Student: The target is a diguanylate cyclase from Oceanospirillaceae.

Target sequence: MAEINHLKDKLQHQATHDVLTGLYNRRFLEEQAEKVFTDFTNSPISILMIDIDHFKKVNDKFGHKTGDDVLQLLAKVMTDERDNNDIVCRYGGEEFLILLPHHPSEQGYQKAEHIRIQYEREVAARFPEAKENSISIGLATSPNNGISFDAAYQAADKALYAAKHSGRNRTIMADATPKKI

Starting minibinder: SSAEAARIRARAYLVIKKYMRLYRERGGFSDATYEQFKQALMDAGVEEDRAASIVLAVKLHMEQ

Co-folded model of the target and the binder:
Amino acid sequence: MAEINHLKDKLQHQATHDVLTGLYNRRFLEEQAEKVFTDFTNSPISILMIDIDHFKKVNDKFGHKTGDDVLQLLAKVMTDERDNNDIVCRYGGEEFLILLPHHPSEQGYQKAEHIRIQYEREVAARFPEAKENSISIGLATSPNNGISFDAAYQAADKALYAAKHSGRNRTIMADATPKKI
Amino acid sequence: SSAEAARIRARAYLVIKKYMRLYRERGGFSDATYEQFKQALMDAGVEEDRAASIVLAVKLHMEQ
């Protein structure tokens, strides 16, 4: 009984977490996001889509072990910045997502910028020859940028694309209509 | 406090359920009824900007 329960817990953890970073995997994040977006007491909800700039170059120049170390570094920075209700996920190979219940867009932006600046500092300190390595971030906030996870995710992904194509190393907020400013 | 936040969330949940039920019974809301919804959330302890966000999320959900 004890050995069967331990194996069950290990298999469940492997099904919900990314082995390299220890973050939640995409499947688990999407399941949690469904619950978060259907409970209106979580509003407003911000999503950060994060991608490591020029990650292929890191692997090519320094090897895949260094690339793995960089992924783990970003995961640590994101986890250090999380609040109790934040859900931090490795969404793809070099793509990360943070789900932020109870965060209006301004608070989501502040958290995104804190992560971006801290990552830039940490990667430069640990990998001096990769001093220009950085992350780009797309931010979307429900309900203004959509009321479902899929809609807000699409808005954040579009903002991330804009960040990468306007010079990288920046946070761009999704904007379906003009907001204050 | 964490306990106070939990109590506010529980009261807000009940307010949301009440107004979503009322929406279905009436087939929609006027602007005045949405303002009453927002005020009910604030009376439950929800901060005003958050109450506005909740009301907008519910409105968009019910209108789709």

Tutor: Every structure and binding outcome here is a computed prediction, not a measurement.

Student: The first trial is A57Y/H61Y, in the binder's third helix. Ala57 rests against target Phe40 and Pro143, and His61 also touches Phe40. What happens?

Tutor: Computed binding goes down sharply. Both tyrosines keep those contacts, and Tyr57 adds packing against target Ile147 and hydrogen bonds to the backbone of target Phe37 and Ile147. These gains don't explain the loss, though a ring may crowd a space suited to alanine.

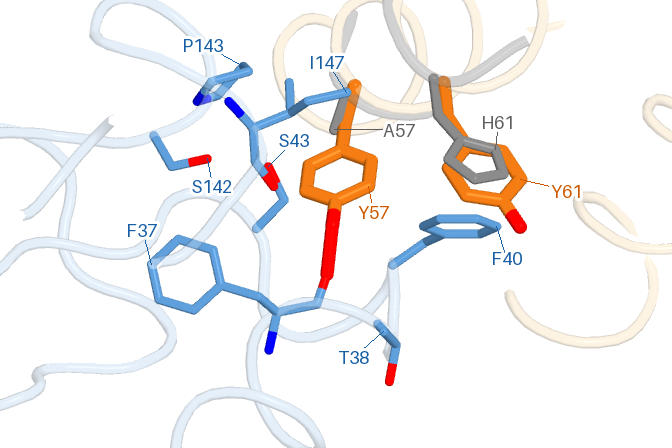
A57Y/H61Y near target Phe37, Phe40, Pro143 and Ile147, with old side chains gray, new ones orange and target residues blue. Throughout, dashed lines are the polar contacts of just the one model drawn; a bond that most other predictions lack is treated as absent in the text.

Student: What about A57K alone, at that same contact with target Phe40 and Pro143?

Tutor: It sends computed binding far down, and no reliable bound arrangement emerges. A long, charged side chain probably fits poorly between those nonpolar rings.

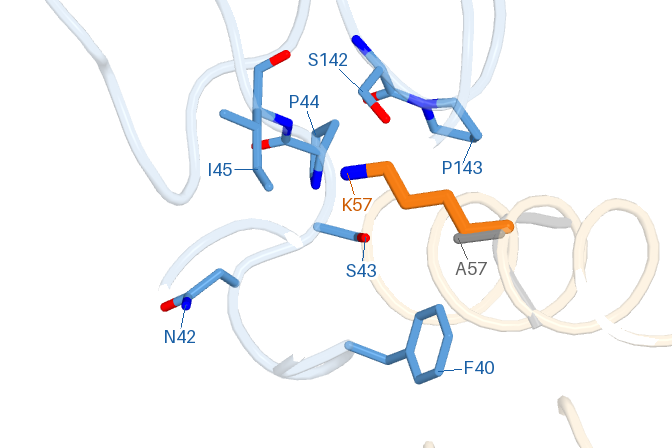
A57K laid onto the earlier pose, near target Phe40, Pro44 and Pro143.

Student: In the same helix, Ser53 lies against target Pro44. How does S53L fare?

Tutor: Computed binding goes down a long way, leaving the binder's placement uncertain. Leucine could suit proline chemically, so the trouble may be its size.

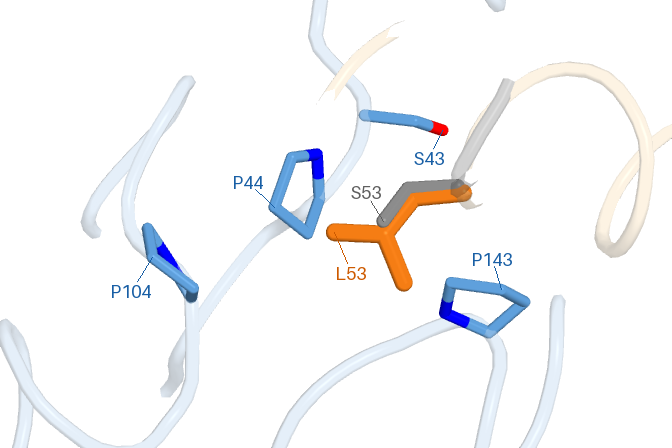
S53L laid onto the earlier pose, near target Ser43, Pro44 and Pro143.

Student: Arg9, in the binder's first helix, forms a salt bridge with target Asp39 and a hydrogen bond to Thr41. Binder Val58 touches target Phe40. What does R9E/V58L do?

Tutor: Computed binding goes down steeply, with no dependable pose. Glutamate might repel Asp39 and leucine might crowd Phe40, but this trial can't separate them.

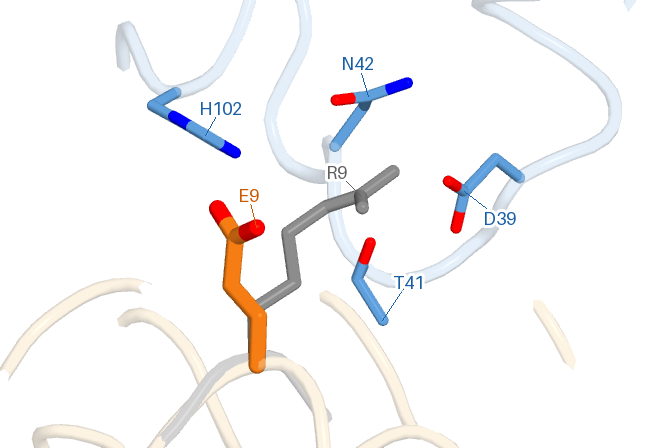
R9E laid onto the earlier pose, near target Asp39, Thr41 and His102.

Student: Binder Ala12 only grazes target Thr41. What comes of A12V?

Tutor: That edit takes computed binding far down, and the binder has no clear placement. Perhaps the first helix sits too close to the target here for a branched side chain.

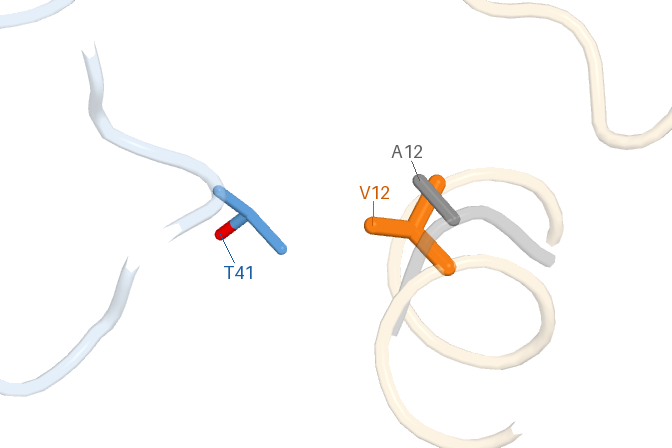
A12V beside target Thr41.

Student: Ile16 and Met20, further along that helix, both lean on target Phe40. And I16Y/M20Y?

Tutor: Computed binding goes down heavily, without a trustworthy complex to inspect. Two bulky rings may leave Phe40 too little room, although neither can be blamed individually.

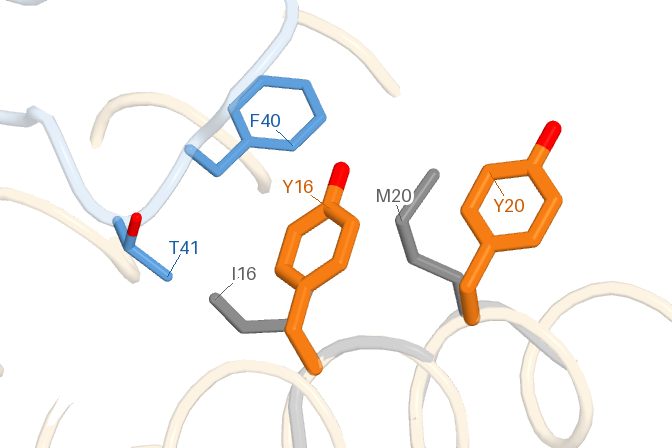
I16Y/M20Y laid onto the earlier pose, near target Phe40 and Thr41.

Student: R9N/A12V replaces the arginine that reaches target Asp39 and Thr41, along with the alanine near Thr41. What follows?

Tutor: Again computed binding goes far down, and the pose is unresolved. Asparagine cannot make a salt bridge, but A12V alone already costs a lot, so this says little about position 9.

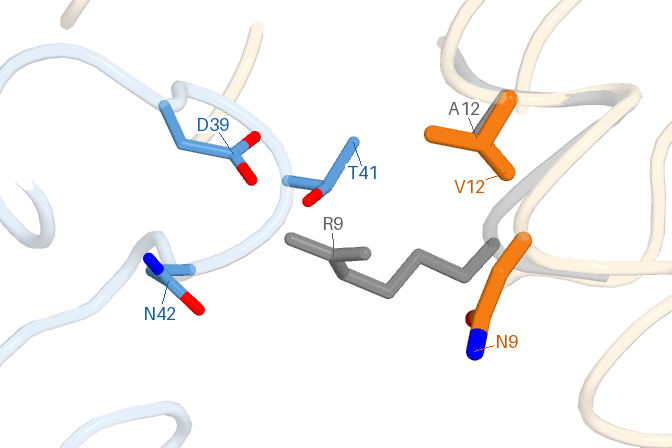
R9N/A12V laid onto the earlier pose, near target Asp39, Thr41 and Asn42.

Student: Tyr13, in the binder's first helix, makes only glancing contact with target Asp39 and Thr41. How about Y13K?

Tutor: Computed binding goes up sharply, and this becomes the working design. Lys13 forms a salt bridge with Asp39 and rests against Thr41, while binder Arg9 loses its hydrogen bond to Thr41. A second positive charge beside the aspartate probably outweighs that loss.

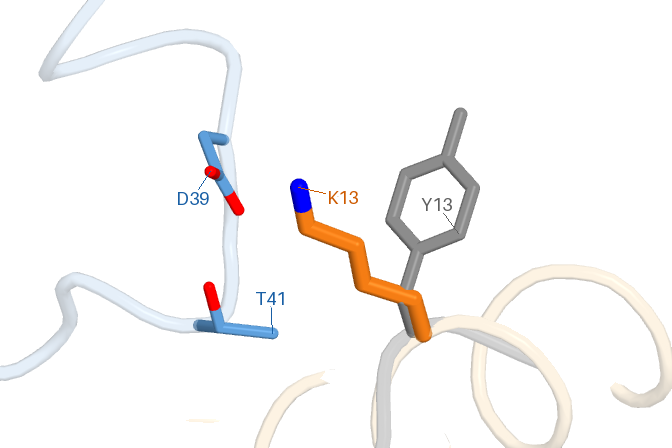
Y13K beside target Asp39 and Thr41.

Student: Phe29 and Ser30 sit in a binder loop, with no lasting target contact. What does F29L/S30D give?

Tutor: Computed binding goes up, so both edits join Y13K in the working design. Neither new residue steadily touches the target, so the contacts don't explain the gain or say which edit matters.

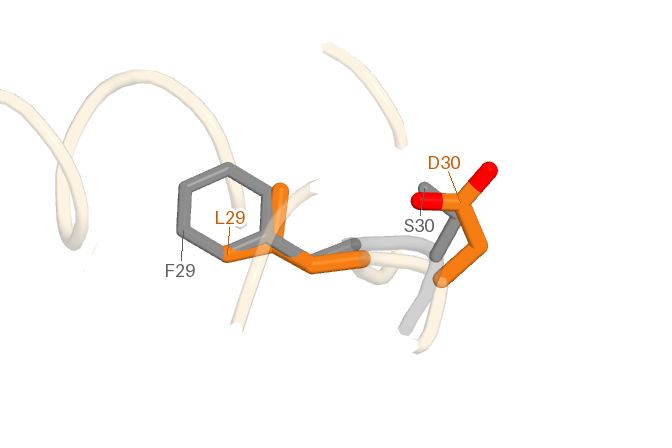
F29L/S30D, with no target residue close enough to draw.

Student: In the binder's third helix, Arg50 hydrogen-bonds to target His102 and the Thr41 backbone, while Leu56 touches target Pro143. What about R50Q/L56E?

Tutor: The pair drives computed binding far down. Gln50 keeps those bonds and adds one to the target's Ser43 backbone, and Glu56 still meets Pro143. The cost may lie in losing a positive charge, or in putting a carboxylate against a nonpolar ring.

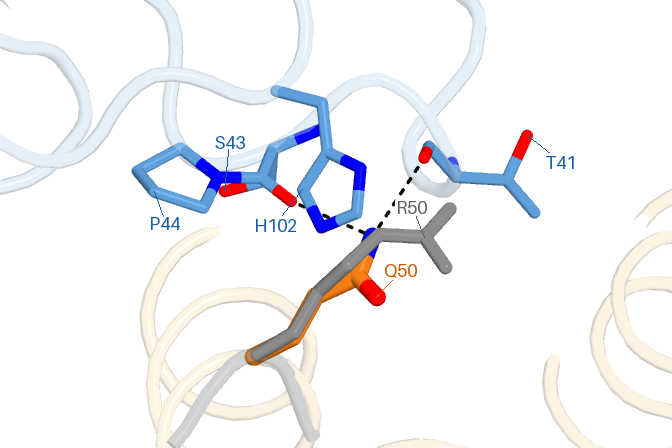
R50Q among target Thr41, Ser43, Pro44 and His102.

Student: Back at binder Ile16, against target Phe40, how does I16Q do?

Tutor: Computed binding goes down by a wide margin. Gln16 still reaches Phe40, but binder Met20 no longer does. A polar amide of a different shape probably fits this hydrophobic cluster poorly.

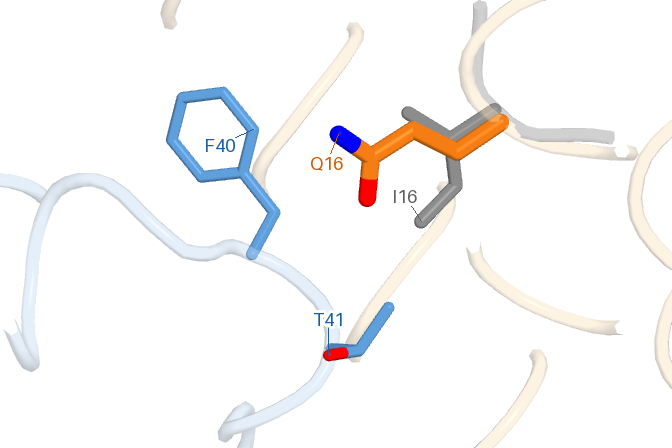
I16Q beside target Phe40 and Thr41.

Student: And I16M, replacing the same isoleucine at target Phe40?

Tutor: Here too, computed binding goes far down. Met16 touches target Phe40 and Thr41, but binder Met20 loses Phe40 and binder Arg9 loses its salt bridge. Being hydrophobic seems insufficient without the shape to match.

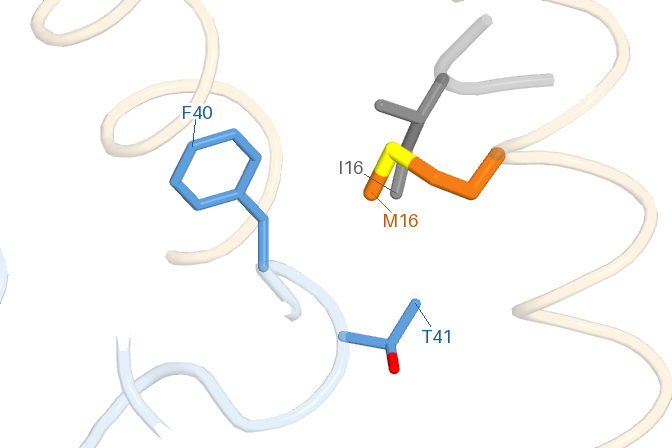
I16M beside target Phe40 and Thr41.

Student: Binder Ile54 and Ala57 both meet target Phe40, and Ala57 also touches target Pro143. How does I54W/A57T turn out?

Tutor: It pulls computed binding down steeply. Trp54 leaves Phe40 and hydrogen-bonds to the backbone of target Thr41 and Ser43, while Thr57 keeps alanine's contacts and also bonds to Ser43. Binder Arg50 loses its hold on target Thr41 and His102, so the added bulk may displace it.

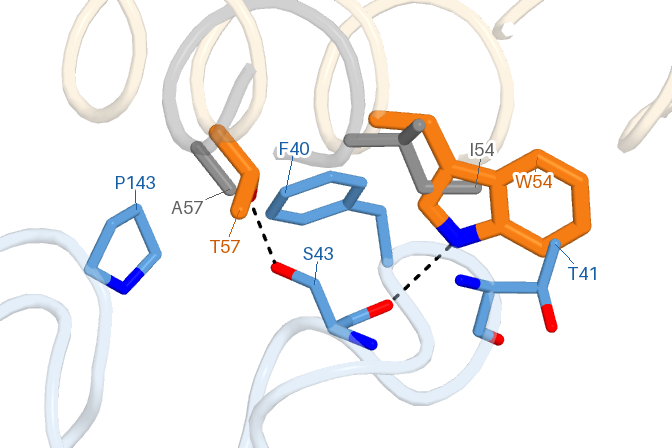
I54W/A57T near target Phe40, Thr41, Ser43 and Pro143.

Student: Binder Arg9 pairs with target Asp39, and binder Ile54 sits against target Phe40. What happens with R9H/I54F?

Tutor: Computed binding goes down greatly, and no convincing pose remains. Histidine is shorter than arginine and mostly neutral, while phenylalanine is bulkier than isoleucine. Either change could be responsible.

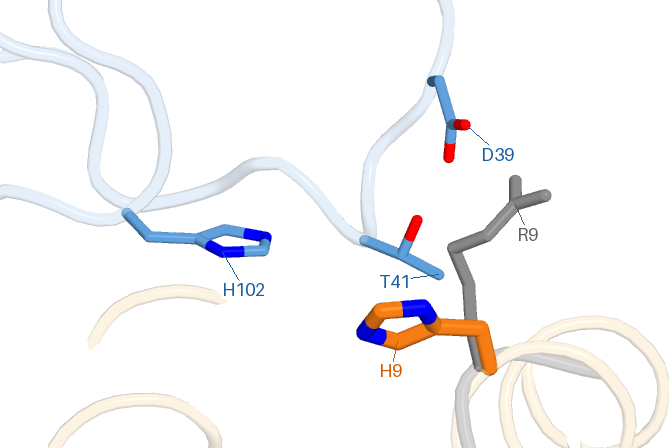
R9H laid onto the earlier pose, near target Asp39, Thr41 and His102.

Student: Binder Lys13 has its salt bridge with target Asp39, and binder Arg50 bonds to target Thr41 and His102. What does K13E/R50Q do?

Tutor: With those two, computed binding goes far down. Glu13 puts a negative charge beside Asp39, and Gln50 bonds to the target's Thr41 and Ser43 backbone but loses His102. Repulsion is a likely cause, though R50Q may contribute.

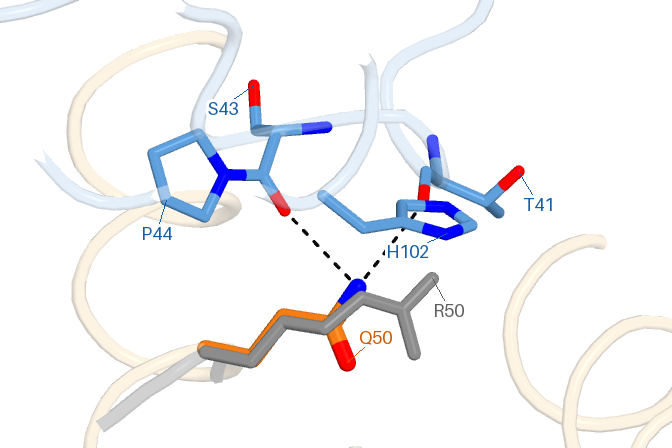
R50Q near target Thr41, Ser43, Pro44 and His102.

Student: What about I16L, where the isoleucine rests on target Phe40?

Tutor: Computed binding goes down sharply. Leu16 still touches Phe40, but binder Arg9 slips off target Thr41, and binder Ser53 loses a backbone hydrogen bond to target Ser43. Merely moving the side chain's branch may shift how the helices sit.

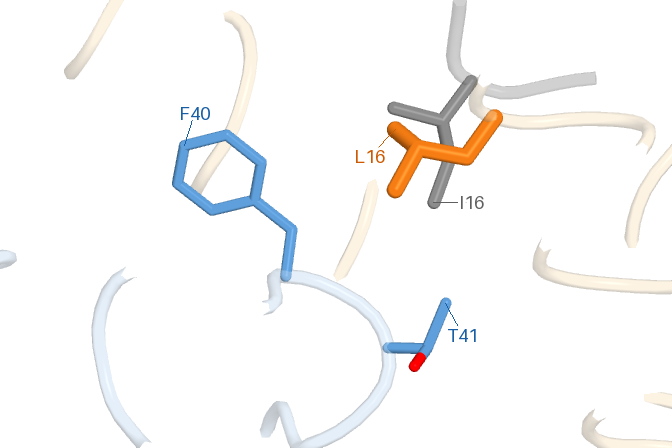
I16L beside target Phe40 and Thr41.

Student: Binder Ser53 makes that bond to target Ser43 and lies against target Pro44. How does S53D do?

Tutor: Computed binding goes down. Asp53 stays against Pro44, but the bond to Ser43 is gone. Like leucine, aspartate may be too large here.

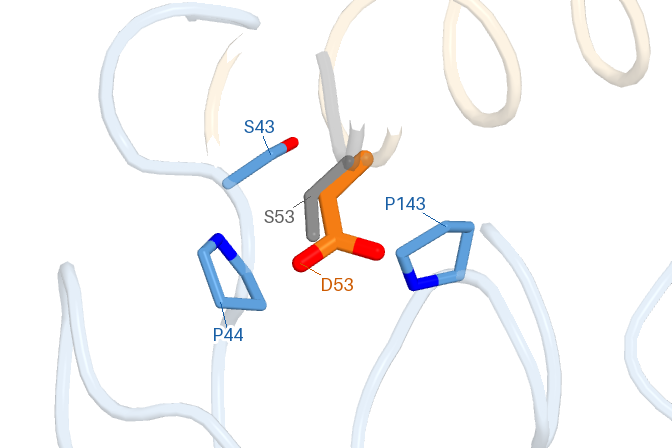
S53D near target Ser43, Pro44 and Pro143.

Student: Which design comes out best overall?

Tutor: The one carrying Y13K/F29L/S30D, whose computed binding is far above the start's and whose interface is predicted with confidence.

Final sequence: SSAEAARIRARAKLVIKKYMRLYRERGGLDDATYEQFKQALMDAGVEEDRAASIVLAVKLHMEQ

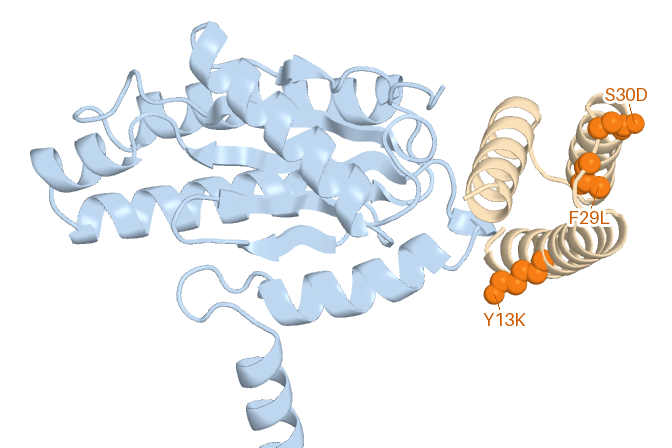
The final complex, with the target pale blue, the binder pale orange and the Y13K/F29L/S30D side chains as orange spheres.

Student: So what does this target want from a binder?

Tutor: The predictions favor a snug, mostly nonpolar cradle for target Phe40, formed by binder Ile16, Met20, Ile54, Ala57, Val58 and His61. Shape seems to matter, since isoleucine at 16 beats even leucine and methionine. Alongside, binder Leu56 and Leu60 cover target Pro143 and Ile147.

They also favor positive side chains at binder positions 9 and 13, facing target Asp39, with Lys13 the clearest gain. Binder Arg50 reaches target His102 and the Thr41 backbone, though it is never changed alone. The binder's loop pair, Leu29 and Asp30, helps for reasons the contacts don't show.

Finally, they favor keeping binder positions 12, 53 and 57 small, and avoiding extra bulk around target Phe40 or negative charge near target Asp39.